Side-chain changes in a minibinder against an ATPase

The surface that the binder covered on its target, an ATPase or one domain of it, was an exposed β-strand edge with hydrophobic and acidic side chains nearby. All effects described here were computed from the interfaces of predicted structures, and neither structures nor outcomes were measured.

Target sequence: MATTTKNRFYDYVQENLNKYVEVHSYFSSCPLYGEIIEADSLSITLCSRYIDESNPTLNETYTLYLPLSSIISIRTL

Starting binder, 82 residues: GLPELLIVDKSGKEYPILYWLREKDGDNYELSWILLIEKDGKKEKKEGTVTVKKSELRKKIIEIFLEFEKENPDYELEIVEN

Folding the sequences together gives this model.
Amino acid sequence: MATTTKNRFYDYVQENLNKYVEVHSYFSSCPLYGEIIEADSLSITLCSRYIDESNPTLNETYTLYLPLSSIISIRTL
Amino acid sequence: GLPELLIVDKSGKEYPILYWLREKDGDNYELSWILLIEKDGKKEKKEGTVTVKKSELRKKIIEIFLEFEKENPDYELEIVEN
Repeated sequence: MATTTKNRFYDYVQENLNKYVEVHSYFSSCPLYGEIIEADSLSITLCSRYIDESNPTLNETYTLYLPLSSIISIRTL
Repeated sequence: GLPELLIVDKSGKEYPILYWLREKDGDNYELSWILLIEKDGKKEKKEGTVTVKKSELRKKIIEIFLEFEKENPDYELEIVEN
């Protein structure tokens, strides 16, 4: 039957849903930051917001769909 | 959410895709993506950014990687259902 091997970070991510994390990924030389708002067996969704109180037209919401297989390390902040 | 997409080469090696949305006022997202493939032992980065209507987001991201598949016959798009 088809493989059900889960990624080594699967349990950590499920245990830390809705928490803000720092992620190191093969896709980026810099750490990635965001709240884990959704996760499944293949990926996590990180959400972060930039708020500029002096100029709200610069406010941004970023939603990142990050493959679990690309994660080097992850930790809650 | 969005579908999970993979690019697969002829040897069966899978290349996951990073993508993200920048939400803007109105009906639109800015959709960005990165694909890191390996060719002859060397990594190659493919990336892009497009503006897409929120209602057409799923259609657009699939179209982008179907076009990649068409232009790169050594690779195939696999759509993985959640």

Binder strand 3 paired with the target backbone at Thr61, Thr63 and Tyr65. Other binder side chains covered target Phe27 and Leu42 or approached target Asp40 and Glu60. Each design was made from the baseline, the best design up to that point.

1. Binder Leu6, in strand 1 and without steady target contact, was changed to Phe. Predicted affinity was far lower, so Leu6 stayed. The binder could not be placed reliably on the target; the larger ring may have disturbed the binder's own packing.

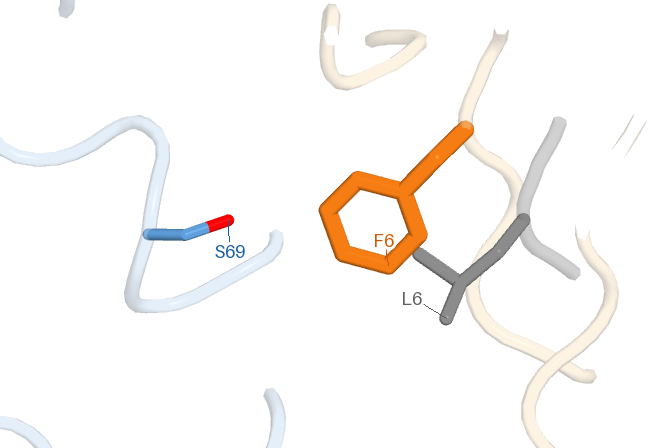
Leu6 to Phe is shown with target Ser69, with the old side chain gray, the new one orange and the target blue. Here and below, any dashes link polar atoms that lie close in one sampled model; the text counts only contacts that most of the models share.

2. Three binder substitutions came together: Trp20 to Thr, Arg22 to Lys and Val80 to Phe. The old residues had, respectively, touched target Leu64, formed a salt bridge with Glu60 and rested on Leu42. The set was predicted to impair binding and was dropped. Lys22 kept the salt bridge, but Thr20 only grazed the target and Phe80 made no steady contact, while binder Leu18 lost target Leu64. Poorer hydrophobic packing may have contributed.

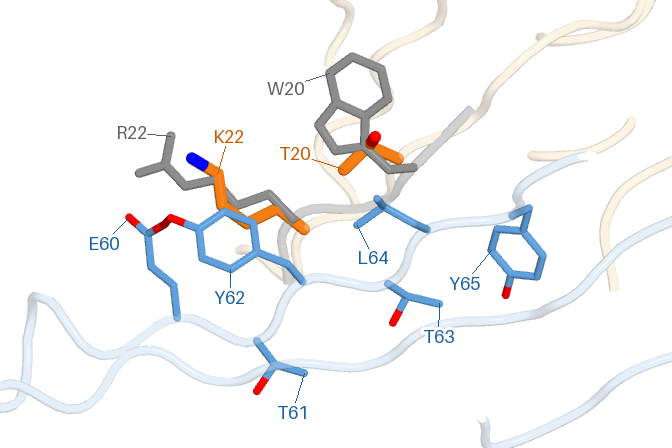
Arg22 to Lys and Trp20 to Thr appear beside the target strand from Glu60 to Tyr65.

3. This design changed binder Glu4 to Asn, Ile17 to Val and Tyr19 to Leu. Glu4 had touched target Leu42 and Ser43 close to Asp40, Ile17 had skimmed the surface, and Tyr19 had paired with target Tyr65. Predicted binding was improved, making this the baseline. Asn4 hydrogen-bonded to target Asp40 and Ser43, binder Asn82 gained a bond to that aspartate, and positions 17 and 19 kept their contacts. Replacing charge repulsion with a hydrogen bond was a plausible reason, though no substitution was tested alone.

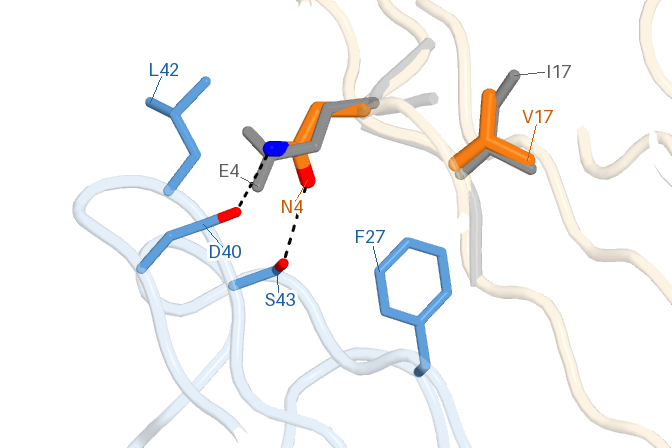
Glu4 to Asn and Ile17 to Val are drawn with target Phe27, Asp40, Leu42 and Ser43.

4. The binder substitutions were Leu2 to Ile, Leu18 to Pro and Leu36 to Ile. Leu2 had touched target Tyr65, the other two had met target Phe27, and Leu18 had also reached target Leu64 and Leu66. Predicted affinity was lower, and the leucines stayed. Both isoleucines preserved their contacts, whereas Pro18 traded the target leucines for Pro67. Proline, which lacks a backbone NH, may also have distorted strand 3.

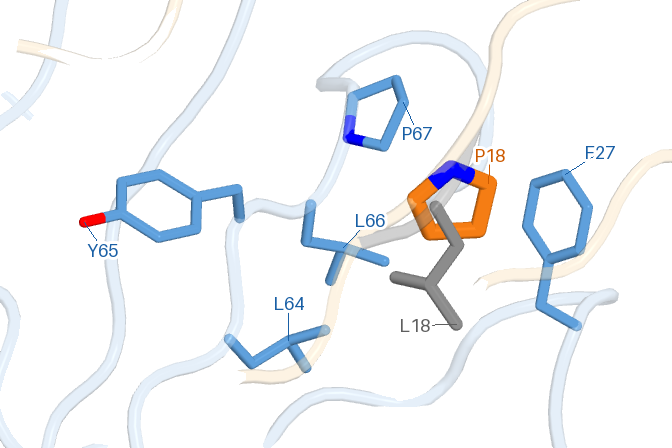
Leu18 to Pro is shown with target Phe27 and Leu64 through Pro67.

5. Binder Leu21, which paired with the backbone of target Thr63 and leaned on Tyr65, was changed to Lys. Predicted binding was essentially unchanged, and the baseline stood. Lys21 kept those contacts, adding packing against target Thr63 and a hydrogen bond to Tyr65. The cost of drawing a charged group partly out of water may have offset the gain.

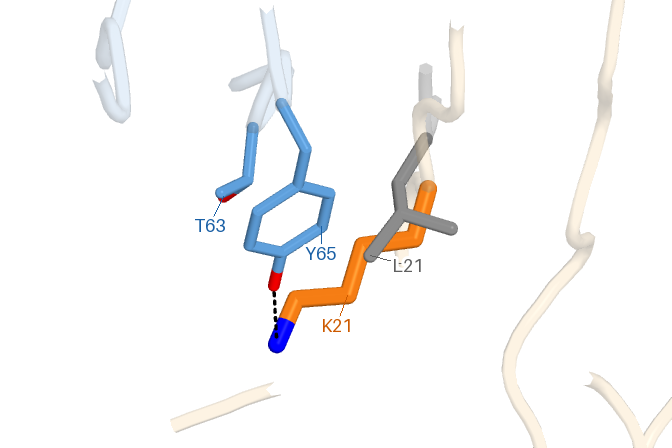
Leu21 to Lys appears with target Thr63 and Tyr65.

6. In binder strand 3, Trp20 to Ile replaced a ring that lay against target Leu64. Predicted affinity was far higher, and this became the baseline. Ile20 only brushed target Thr63 and Leu64, so contacts did not explain the gain. A compact, hydrophobic strand-former perhaps suited the site. Threonine also favors strands but is polar, and its effect in design 2 was mixed with other changes.

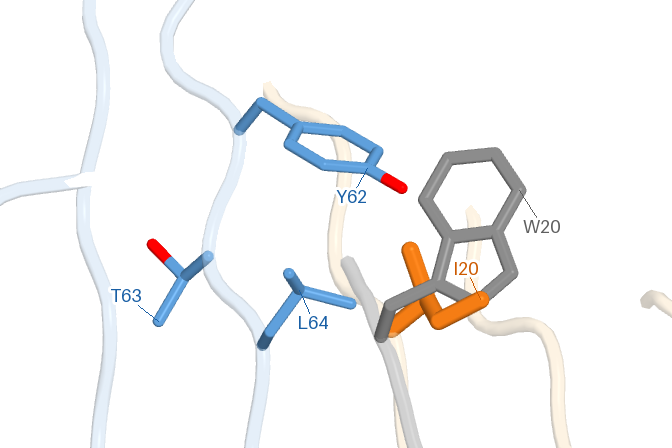
Trp20 to Ile is drawn beside target Tyr62, Thr63 and Leu64.

7. Next came binder Asn4 to Val, Glu23 to Val and Leu36 to Lys. Asn4 had bonded to target Asp40 and Ser43, Glu23 had paired with target Thr61, and Leu36 had touched target Phe27. Predicted binding was reduced, so none was kept. Lys36 held its contact and bonded to the backbone of target Tyr26, but the hydrogen bonds at positions 4 and 23 disappeared, as did the contact of binder Lys24 with target Glu60. These losses probably outweighed the new bond.

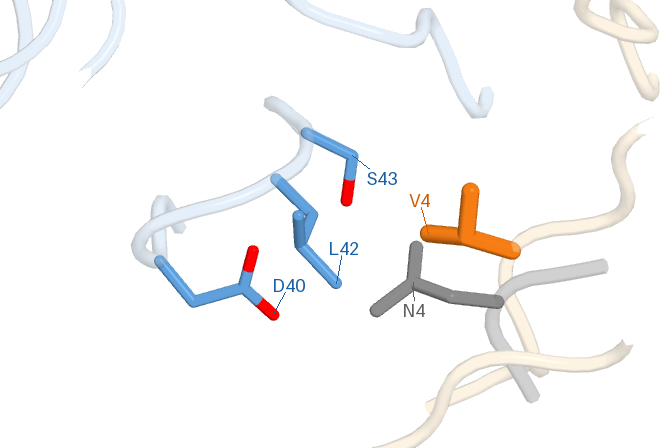
Asn4 to Val is shown with target Asp40, Leu42 and Ser43.

8. Binder Gly1 to Ser and Pro16 to Gln, both in loops, accompanied Leu21 to Lys. Gly1 had lacked steady contact, Pro16 had rested on target Pro67, and Leu21 had met target Thr63 and Tyr65. The combination was predicted to improve binding and became the baseline. Ser1 grazed target Glu38, Gln16 added a hydrogen bond to the backbone of target Leu42, and Lys21 again bonded to target Tyr65. Since Lys21 alone had made little difference earlier, the Gln16 bond was a plausible but unproven contributor.

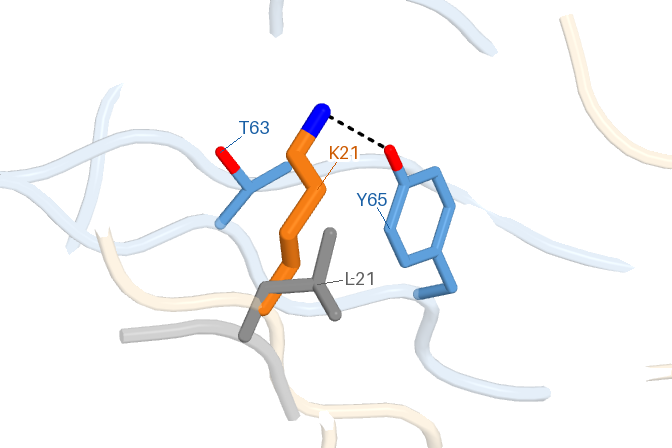
Leu21 to Lys is pictured beside target Thr63 and Tyr65.

9. This design combined binder Leu6 to Phe, Leu18 to Phe and Leu19 to Ser. Leu6 had no steady target partner, Leu18 touched target Phe27 and Leu66, and Leu19 paired with target Tyr65. Predicted binding was greatly reduced, and the baseline stayed. No reliable complex emerged, as in design 1, so Phe6 may have been enough to cause the loss.

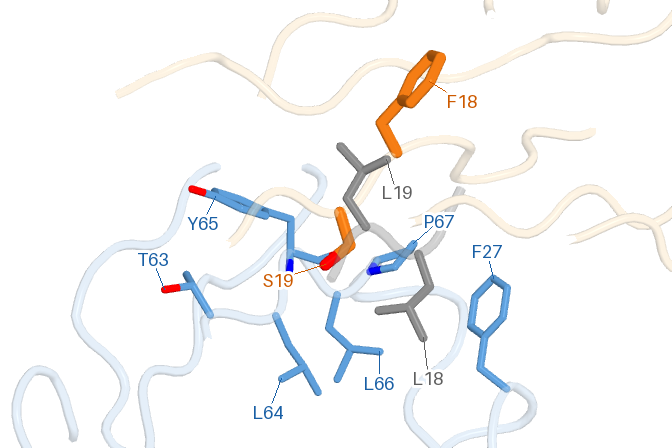
Leu18 to Phe and Leu19 to Ser are overlaid on the baseline pose, with target Phe27 and Thr63 through Pro67.

10. Binder Asn4 was changed to Gln, Leu19 to Met and Glu78 to Val. Asn4 had bridged target Asp40 and Ser43, Leu19 had met target Tyr65, and Glu78 had lacked steady contact. Predicted affinity was much lower, and the set was discarded. Gln4 lost the bond to target Ser43, contacts at 19 and 78 were unaltered, and binder Gln16 gained a bond to target Ser69. The longer amide may have fitted poorly, though that hardly explained so large a drop.

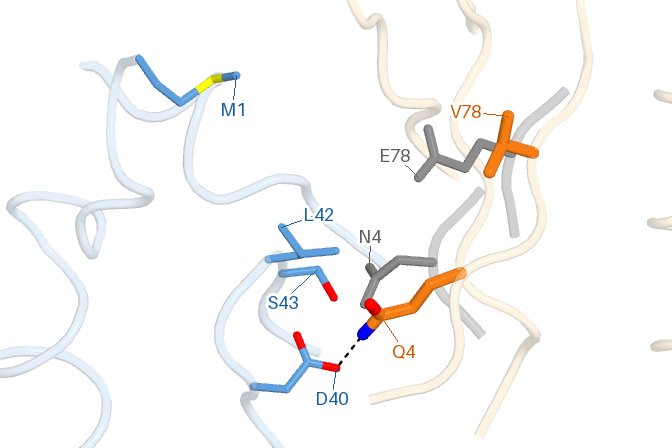
Asn4 to Gln and Glu78 to Val appear with target Met1, Asp40, Leu42 and Ser43.

11. Binder Asn4 to Arg, Arg22 to Ile and Ile34 to Glu altered the partners of target Asp40, Glu60 and Phe27, respectively. They were predicted to impair binding severely and were dropped. The binder's placement was too uncertain to assign contacts. Removing a salt bridge, putting a charge beside an aromatic ring and crowding position 4 were all possible causes.

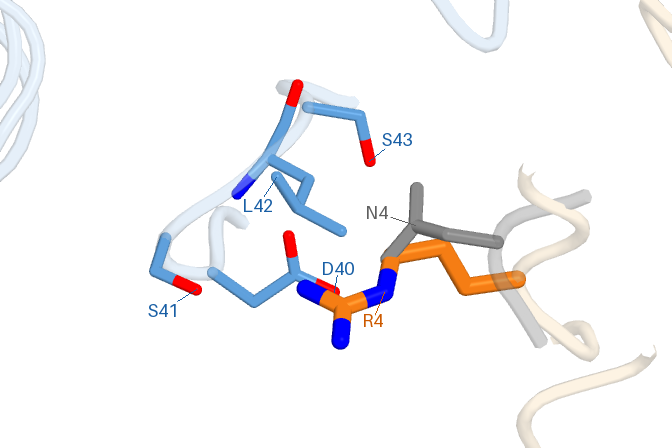
Asn4 to Arg is overlaid on the baseline pose beside target Asp40 through Ser43.

12. Binder Ile34, which reached from strand 4 to target Phe27, was shortened to Val. Predicted affinity was about the same, and Ile34 remained. Valine still touched the ring, suggesting that the extra carbon mattered little.

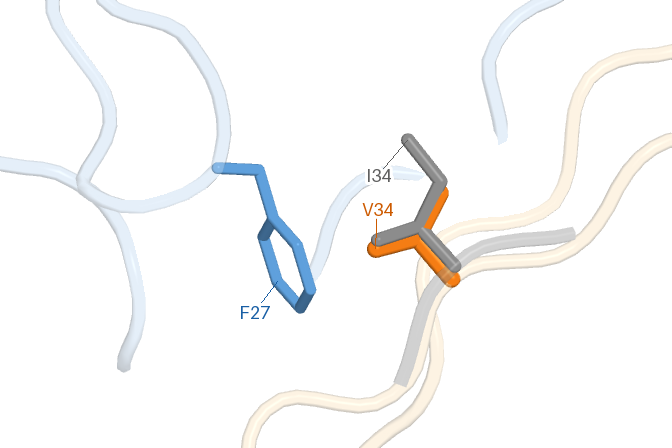
Ile34 to Val is drawn with target Phe27.

13. The binder substitutions were Leu19 to Phe, Arg22 to His and Leu36 to Pro, at residues that had contacted target Tyr65, Glu60 and Phe27, respectively. Predicted binding was roughly unchanged, so the baseline stood. Phe19 and Pro36 kept their contacts, while His22 replaced the salt bridge with hydrogen bonds and packing to target Glu60 and Tyr62. These may have compensated, although opposing effects among the three could also have cancelled.

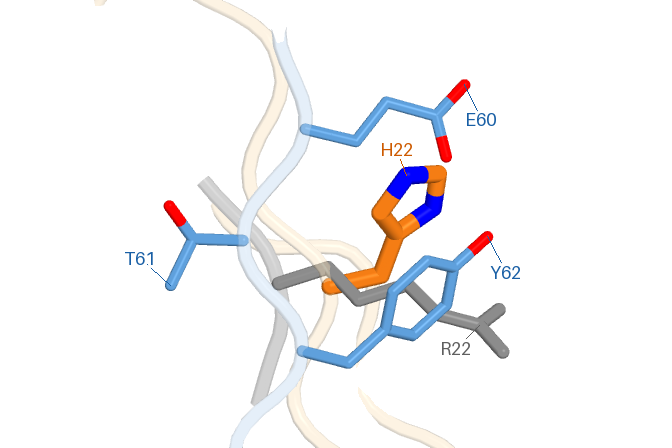
Arg22 to His is shown with target Glu60, Thr61 and Tyr62.

14. The binder's terminal Asn82, by now only lightly touching target Asp40, was changed to Arg. This left predicted affinity about level, and Asn82 stayed. Arg82 hydrogen-bonded to target Ser43, but restraining a long side chain at a chain end may have cost as much as the bond returned.

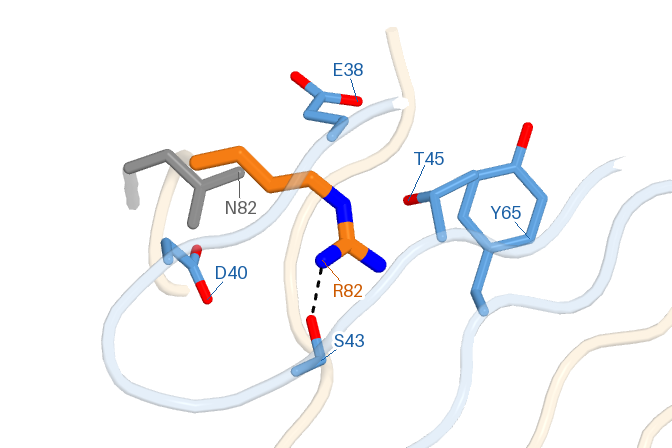
Asn82 to Arg appears with target Glu38, Asp40, Ser43, Thr45 and Tyr65.

15. Binder Leu2 to Tyr came with Glu14 to Lys and Glu78 to Tyr. Only Leu2 had a steady partner, target Tyr65. Predicted affinity was far lower, and none was retained. Tyr2 kept that contact and the others made no steady ones, leaving the loss unexplained by contacts.

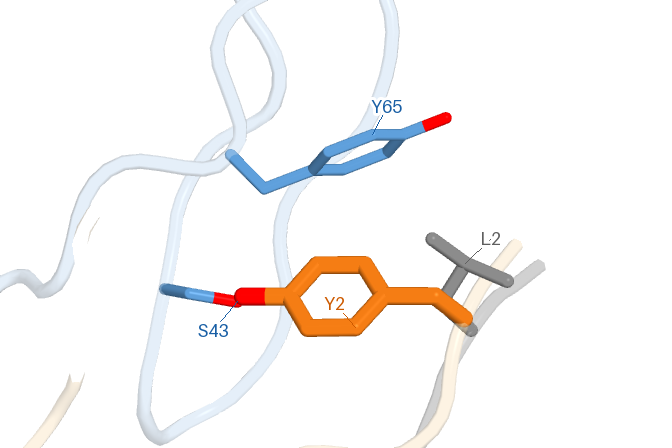
Leu2 to Tyr is drawn beside target Ser43 and Tyr65.

16. This design changed binder Ser1 to Tyr, Glu14 to Val and Lys21 to Tyr. Ser1 had grazed target Glu38, Glu14 had lacked steady contact, and Lys21 had bonded to target Thr63 and Tyr65. Predicted binding was sharply reduced, and the baseline held. Without a dependable model of the complex, the cause remained open.

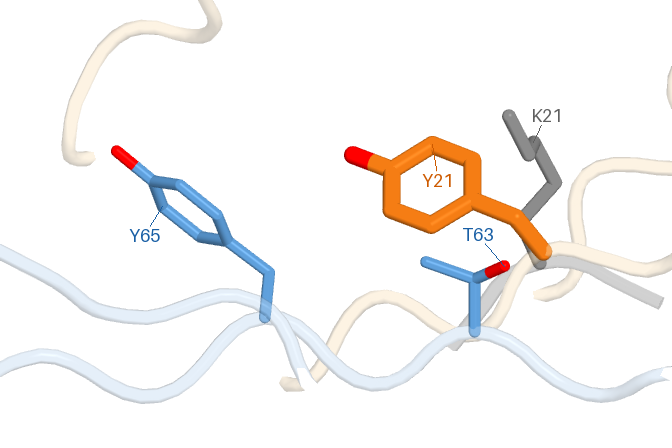
Lys21 to Tyr is shown with target Thr63 and Tyr65.

Design 8 was the best overall, with far higher predicted affinity than the start. It carried Gly1 to Ser, Glu4 to Asn, Pro16 to Gln, Ile17 to Val, Tyr19 to Leu, Trp20 to Ile and Leu21 to Lys.

Final binder: SLPNLLIVDKSGKEYQVLLIKREKDGDNYELSWILLIEKDGKKEKKEGTVTVKKSELRKKIIEIFLEFEKENPDYELEIVEN

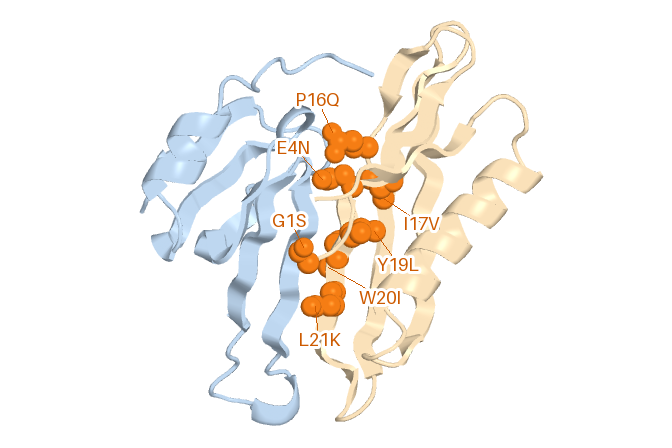
The final complex has the target in pale blue, the binder in pale orange and the changed side chains as orange spheres.

The predictions favored a binder whose positions 19, 21 and 23 paired through the backbone with target Tyr65, Thr63 and Thr61, with Ile rather than Trp at 20. The favored design covered target Phe27 with aliphatic residues at 18, 34 and 36, and set Leu2 on target Tyr65 and Val80 on target Leu42. Its polar contacts came from a short, neutral Asn4 at target Asp40 and Ser43, Gln16 at the backbone of target Leu42, and Arg22 at target Glu60, where His appeared tolerable.

The predictions disfavored Phe at binder position 6. With less certainty, because these came in combinations, they also disfavored Pro at 18, charged, longer or nonpolar replacements for Asn4, and changes to Glu14 or Glu78. An added hydrogen bond did not by itself ensure higher predicted affinity.